Scientist: The target is the blue (type 1) copper domain-containing protein from Nitrosopumilus sp. b3.

Target sequence: MFVVSLLTIMQDVSAETFDIVIPVGSVDPKSPFHFIPSELTVSVGDKIRWINFDDVSHTATSGSFQGGPNGIFNSGLLENSEVFSYQTKSSDIGTLTYYCTLHPWMNGILCVGS

Starting minibinder: GKEKLSSKEKARVLRRAIKMLKKMLKKLSKEEKKAGKEEAKEIREKKKMIRKEIRLLKKKLAAQ

This is the structural model for those sequences.
Amino acid sequence: MFVVSLLTIMQDVSAETFDIVIPVGSVDPKSPFHFIPSELTVSVGDKIRWINFDDVSHTATSGSFQGGPNGIFNSGLLENSEVFSYQTKSSDIGTLTYYCTLHPWMNGILCVGS
Amino acid sequence: GKEKLSSKEKARVLRRAIKMLKKMLKKLSKEEKKAGKEEAKEIREKKKMIRKEIRLLKKKLAAQ
């Protein structure tokens, strides 16, 4: 009989760090990728990092272009190679959209579960 | 909040992103084999763009 199930349960509640890449050429509206991955599922307490590898500066701002920023997170301007991190909270449970305030075609989705 | 990543951490993030894109290429190749002519053409164009992105990320990785 293994203790694996109890350890697996404890490991499932551990905070994880997830990376979202803003790739080279992300500014181009025709790019198939603006955020990699474009949809990410995480648990409450997980840390998300946005890393800008594009030569153009971008933001990761919660909300949508049409509705504007909603105040949950905002990276501010991320220059090439800059990183923004956000740790999810229980108030984030559900679906959160985010976008670049400079380039509204750049958007992504976070799904936060308990 | 904002933070700085070491060159080693940036390389790790780039390698993970490249791995994700390579997995997408494998999935798209399987879909391409099952697709009709127009869908297959669209898949081939998407694969070309993904291969270009992999090359660009590999350049960034080599600079770390």

Colleague: Every structure and outcome here is a computed prediction, not a laboratory measurement.

Scientist: Would Glu3Lys + Val13Ala + Leu14Ile in the binder disrupt binding?

Colleague: Yes, predicted binding is severely disrupted, with no reliable pose. The start remains our reference, the design to beat. There, Glu3 pairs with target Lys47, Val13 rests on target Asp19, Ile51 and Phe53, and Leu14 on that same ring. Charge reversal and altered packing could both hurt.

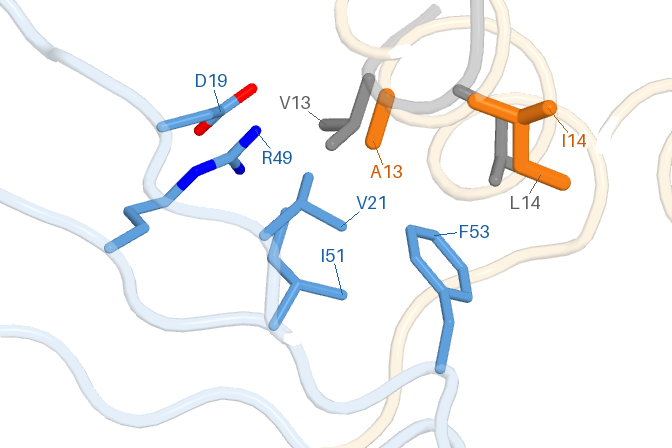
Val13Ala + Leu14Ile near target Asp19, Ile51 and Phe53, with old side chains gray, new ones orange and target residues blue. Each close-up shows one of several predicted models, with close polar atoms joined by dashes; the text goes by what most predictions agree on, which may be fewer bonds.

Scientist: If we introduced Glu3Arg + Val13Tyr + Met24Arg, should we expect improvement?

Colleague: No, expect a decline and an uncertain pose. Arginines replace both the acid facing target Lys47 and the methionine against target Phe33, while tyrosine may crowd valine's spot. Their effects cannot be separated.

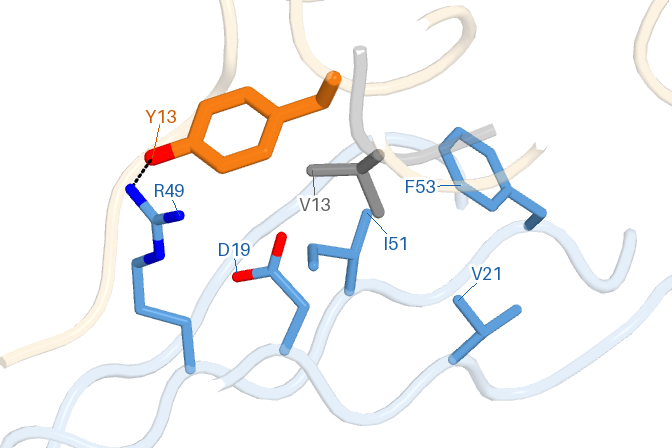
Val13Tyr near target Asp19, Ile51 and Phe53.

Scientist: How does Ala17Phe + Met20Tyr alter the interaction?

Colleague: The predicted interaction is diminished, and placement becomes unclear. In the reference, these first-helix residues lie against target Val21 and Pro37, respectively. Two aromatic rings may be too bulky there.

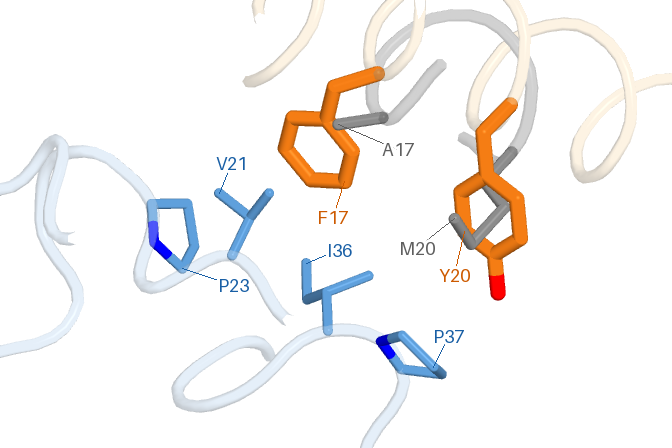
Ala17Phe + Met20Tyr near target Val21 and Pro37.

Scientist: Does Leu5Met + Glu9Ile + Leu57Ile favour binding or disfavour it?

Colleague: The prediction strongly disfavours it and offers no dependable pose. Originally, Leu5 touches target Val83, Glu9 forms a salt bridge with target Arg49, and Leu57 grazes target Val24. Isoleucine cannot make that bridge, though any of the replacements might be responsible.

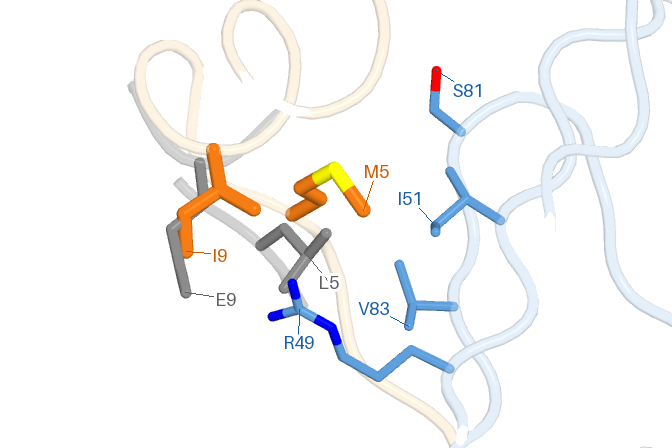
Leu5Met + Glu9Ile near target Arg49 and Val83.

Scientist: Would Leu5Phe alone disrupt binding?

Colleague: Yes, predicted binding weakens. In the binder's opening loop, the ring keeps leucine's contact with target Val83 and adds Arg49 and Ile51. Binder Lys60 gains target Phe53, but binder Val13 loses Ile51. The larger side chain may displace its neighbour.

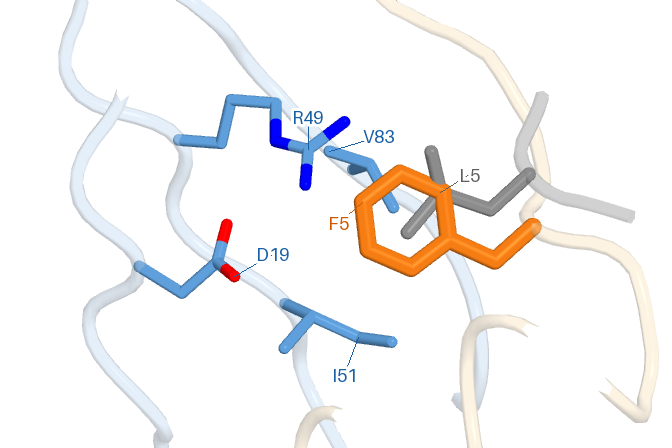
Leu5Phe near target Arg49, Ile51 and Val83.

Scientist: Should we expect improvement from Lys2Ile + Glu3Ile + Met49Asn?

Colleague: No, expect a decline. Ile2 lies against target Leu78 and Glu82, giving up lysine's salt bridge to Glu82 and hydrogen bond to the Leu77 backbone. Ile3 keeps the backbone bond to target Val83 but loses the Lys47 bridge. Asn49 retains target Pro32 but not Ser31. Other polar links vanish too, including binder Glu9's to target Arg49, and the added packing apparently cannot compensate.

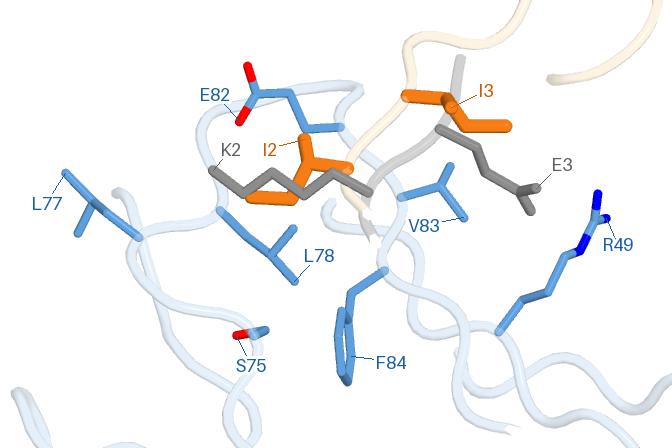
Lys2Ile + Glu3Ile near target Leu77, Leu78, Glu82 and Val83.

Scientist: What does Gly1Trp + Glu3Val do to the interaction?

Colleague: It is predicted to weaken, leaving the pose unresolved. Gly1 and Glu3 normally make backbone hydrogen bonds with target Ser85 and Val83. Tryptophan might hinder that close approach, and valine cannot pair with target Lys47.

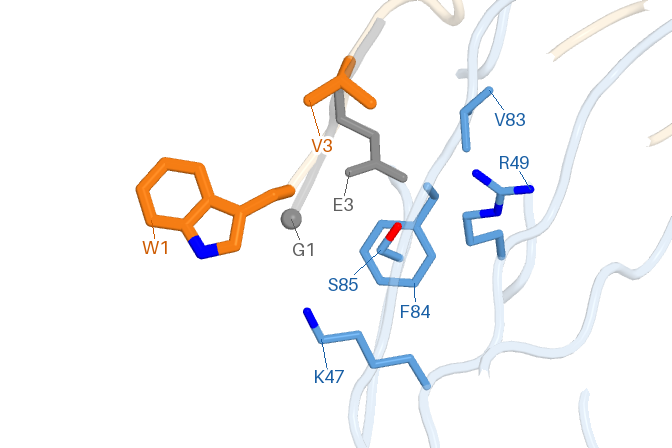
Gly1Trp + Glu3Val near target Lys47, Val83 and Ser85.

Scientist: Does Lys2Val + Leu14Asn favour binding?

Colleague: It heavily disfavours predicted binding, and no clear pose emerges. Valine lacks the amino group that reaches target Leu77 and Glu82, while polar asparagine is probably a poorer partner than leucine for target Phe53.

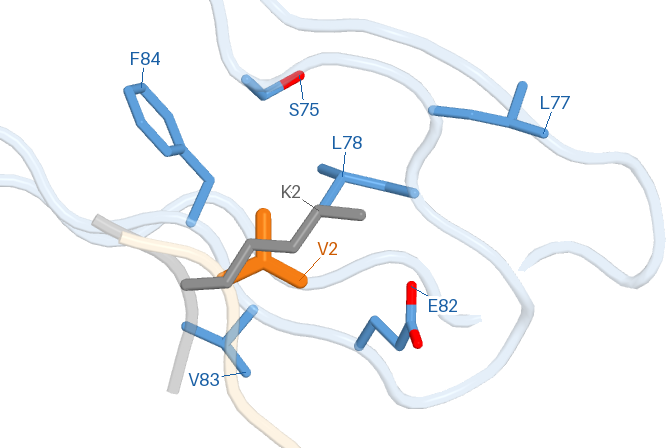
Lys2Val near target Leu77 and Glu82.

Scientist: Would Gly1Glu + Arg12Tyr + Leu14Arg disrupt binding?

Colleague: Yes, modelled binding suffers and the pose is doubtful. The reference's Arg12 has no lasting target contact. Adding a side chain beside target Ser85 or a charge against target Phe53 could be costly, but neither is isolated.

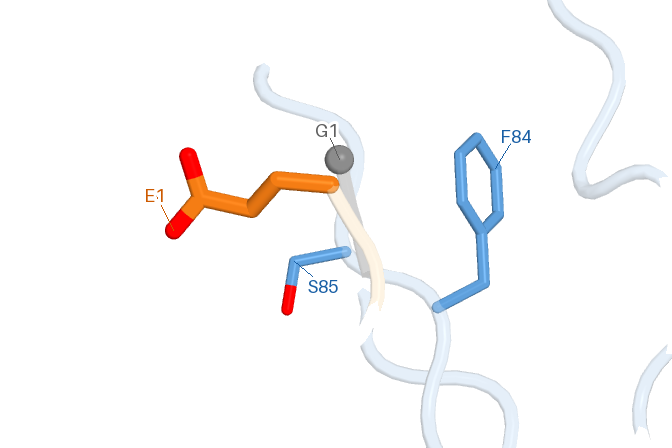
Gly1Glu near target Phe84 and Ser85.

Scientist: If we introduced Leu57Lys, should the binder improve?

Colleague: No, expect a steep decline, with no trustworthy pose. This second-helix leucine only brushes target Val24, so its contacts don't explain the loss. It may help hold the binder's helices together.

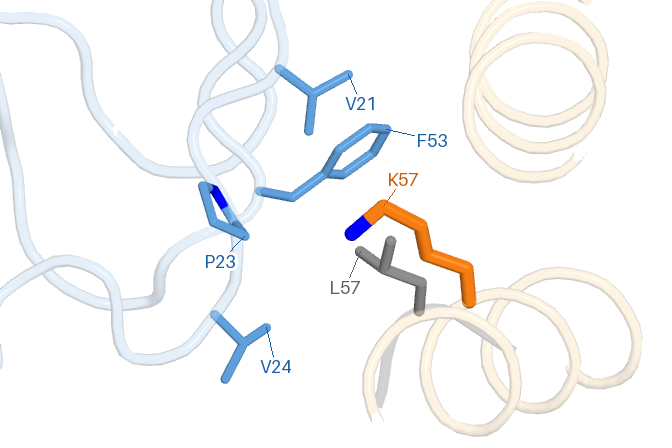
Leu57Lys near target Pro23, Val24 and Phe53.

Scientist: How does Glu53Leu alter the interaction?

Colleague: The predicted interaction is enhanced, making this variant the reference. Binder Glu53 touches target Pro23 and hydrogen-bonds to the Val24 backbone. Leucine gives up that bond, keeps Pro23 and reaches target Phe33, while binder Ile50 gains target Pro32. These nonpolar loop residues seem to suit a hydrocarbon side chain better than a charge, which is costly to bury.

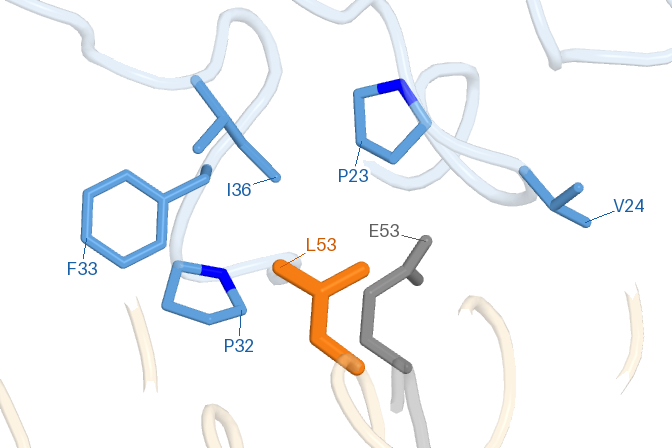
Glu53Leu near target Pro23, Val24 and Phe33.

Scientist: Does Leu53Tyr favour binding or disfavour it?

Colleague: It is strongly disfavoured in the prediction, which settles on no pose. Leucine fits against target Pro23 and Phe33, where a long, rigid ring tipped with a hydroxyl may find no room.

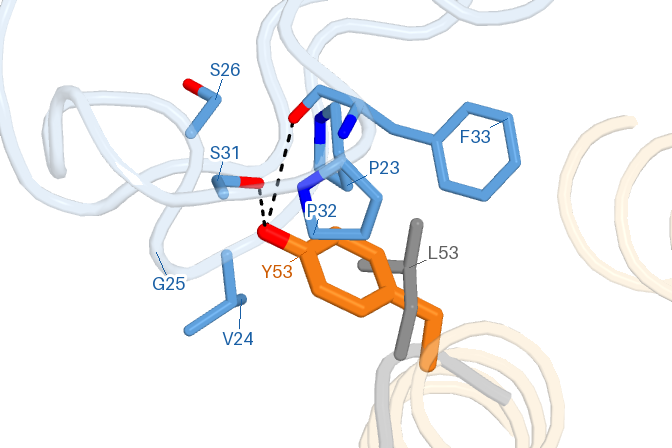
Leu53Tyr near target Pro23, Pro32 and Phe33.

Scientist: Would Arg16Gln + Lys22Glu + Met49Gln disrupt binding?

Colleague: No, it enhances predicted binding and becomes the reference. Gln16 only skims target Asp19, but binder Arg12 takes over Arg16's salt bridge, despite nearing the like-charged target Arg49. Position 22 stays clear of the target, Gln49 keeps methionine's contact with target Pro32, and binder Lys2 loses its bridge to target Glu82. The contacts don't account for the gain, though trimming the binder's ample positive charge might help.

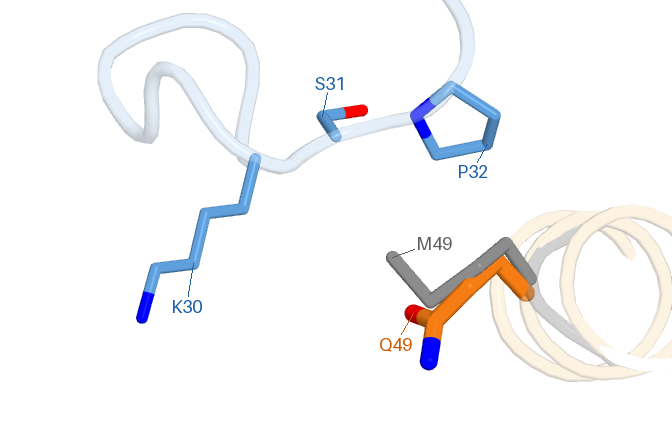
Met49Gln near target Ser31 and Pro32.

Scientist: Should we expect Leu56Trp to improve the binder?

Colleague: No, expect a large decline. Leucine rests on target Val24, and tryptophan extends this to target Pro23 and Phe53. Binder Gly1 and Leu53 also gain contacts, but binder Ile50 leaves target Pro32. The bulky ring may shift the second helix, so more contact need not mean better fit.

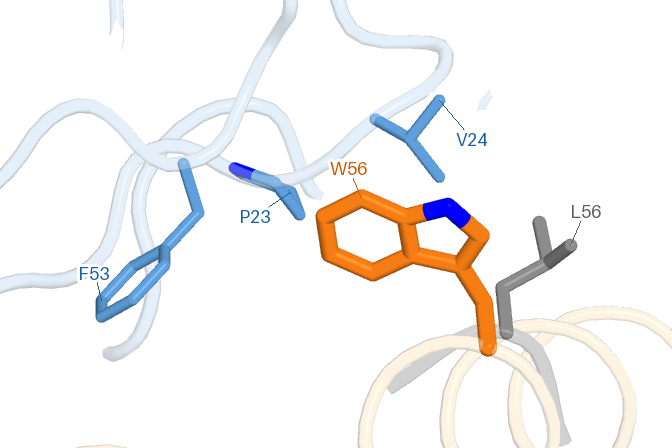
Leu56Trp near target Pro23, Val24 and Phe53.

Scientist: How does Leu14Met change the interaction?

Colleague: The predicted interaction is greatly diminished. Methionine still meets target Phe53. Binder Lys2 regains its bridge to target Glu82, while binder Ile50 loses target Pro32. That hardly explains so large a drop, but leucine's particular shape may matter, since every variant replacing it has fallen behind.

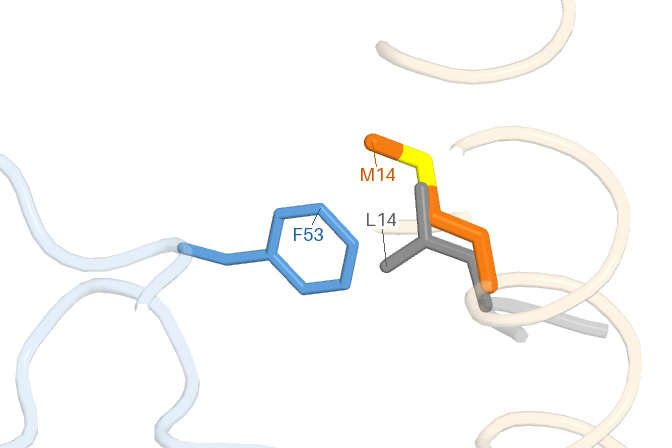
Leu14Met beside target Phe53.

Scientist: Does Leu14Phe + Ile50Glu + Leu56Ile favour binding?

Colleague: It sharply disfavours predicted binding, with no credible pose. It reshapes the side chains meeting target Phe53 and Val24, and puts a charge where Ile50 covers target Pro32 and Phe33. Each could contribute.

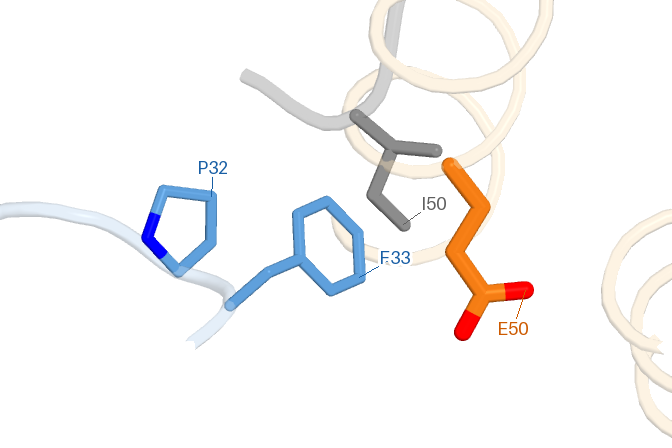
Ile50Glu near target Pro32 and Phe33.

Scientist: Would Met20Ile + Leu21Ile disrupt binding?

Colleague: No, predicted binding is enhanced, and this variant becomes the reference. Ile20 keeps methionine's contact with target Pro37 and adds Ile36. Ile21, like leucine, touches target Phe33 and Ile36. Compact, branched side chains may fit this nonpolar loop more snugly, though the credit belongs to the pair.

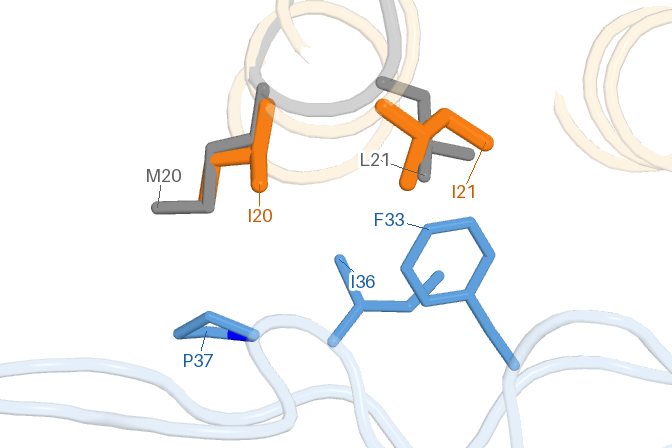
Met20Ile + Leu21Ile near target Phe33, Ile36 and Pro37.

Scientist: If we introduced Met24Glu + Ile50Ala + Leu61Val, should we expect improvement?

Colleague: No, expect no meaningful change, so the reference stays. Glu24 loses methionine's contact with target Phe33, Ala50 keeps that ring but loses target Pro32, and position 61 remains off the interface. Binder Lys46 picks up Pro32, perhaps compensating, while binder Lys60 moves from target Phe53 to Val24.

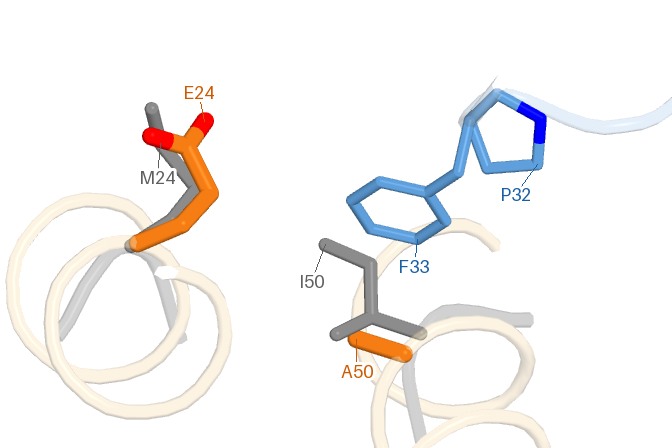
Met24Glu + Ile50Ala near target Pro32 and Phe33.

Scientist: How does Lys4Ile + Val13Thr + Gln16Glu alter the interaction?

Colleague: The predicted interaction is much diminished. Ile4 loosens lysine's contact with target Ser81 and Glu82. Thr13 gains a hydrogen bond to target Asp19 but loses valine's contact with target Phe53, and Glu16 brings a negative charge close to Asp19. Repulsion and lost packing plausibly outweigh the new bond.

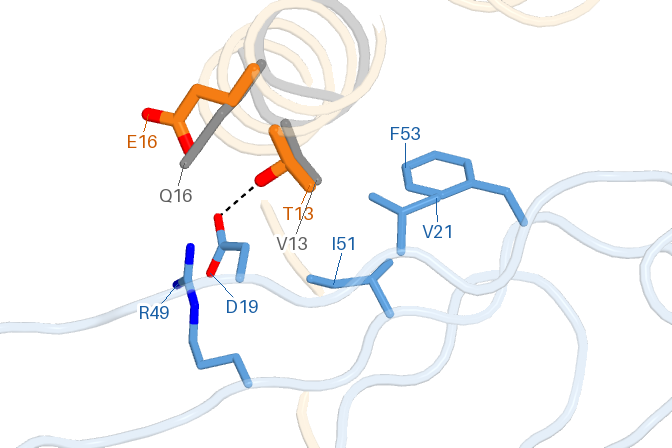
Val13Thr + Gln16Glu near target Asp19 and Phe53.

Scientist: Which design comes out best overall?

Colleague: The one carrying Arg16Gln + Met20Ile + Leu21Ile + Lys22Glu + Met49Gln + Glu53Leu. Its predicted binding is far better than the start's, with a confidently modelled interface.

Its sequence: GKEKLSSKEKARVLRQAIKIIEKMLKKLSKEEKKAGKEEAKEIREKKKQIRKLIRLLKKKLAAQ

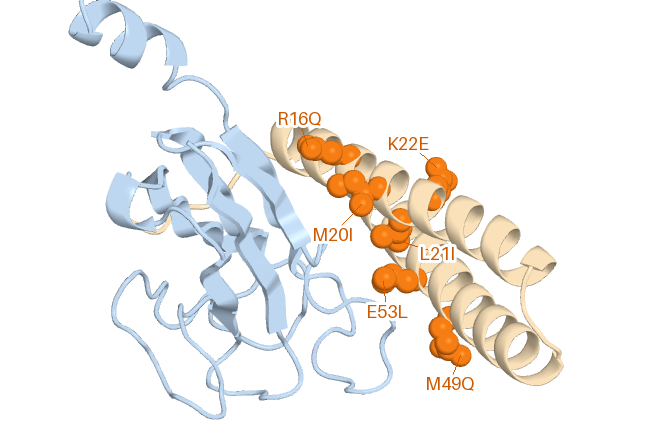
The whole final complex, with the target pale blue, the binder pale orange and side chains differing from the start as orange spheres.

Scientist: So what does this target want from a binder?

Colleague: The predictions favour medium-sized nonpolar side chains against its loops: binder Leu53 on target Pro23 and Phe33, Ile20 and Ile21 along target Phe33, Ile36 and Pro37, and Leu56 on target Val24. Binder Val13 and Leu14 cover target Phe53, and small Ala17 faces target Val21. Leu57 seems worth keeping despite its slight contact, whereas binder positions 24 and 50 look more forgiving.

In the binder's opening loop, they favour Leu5 against target Ile51 and Val83, with polar residues before it: Lys2 bonding to the target's Leu77 backbone, Glu3 pairing backbones with target Val83, and Lys4 along target Ser81 and Glu82. Evidence for those polar side chains comes only from combined replacements.

The clearest things to avoid are aromatic rings at binder positions 5, 53 and 56, methionine at 14, glutamate at 53 and lysine at 57. An acid beside target Asp19 is also suspect. Throughout, the predictions appear to reward fit over sheer bulk.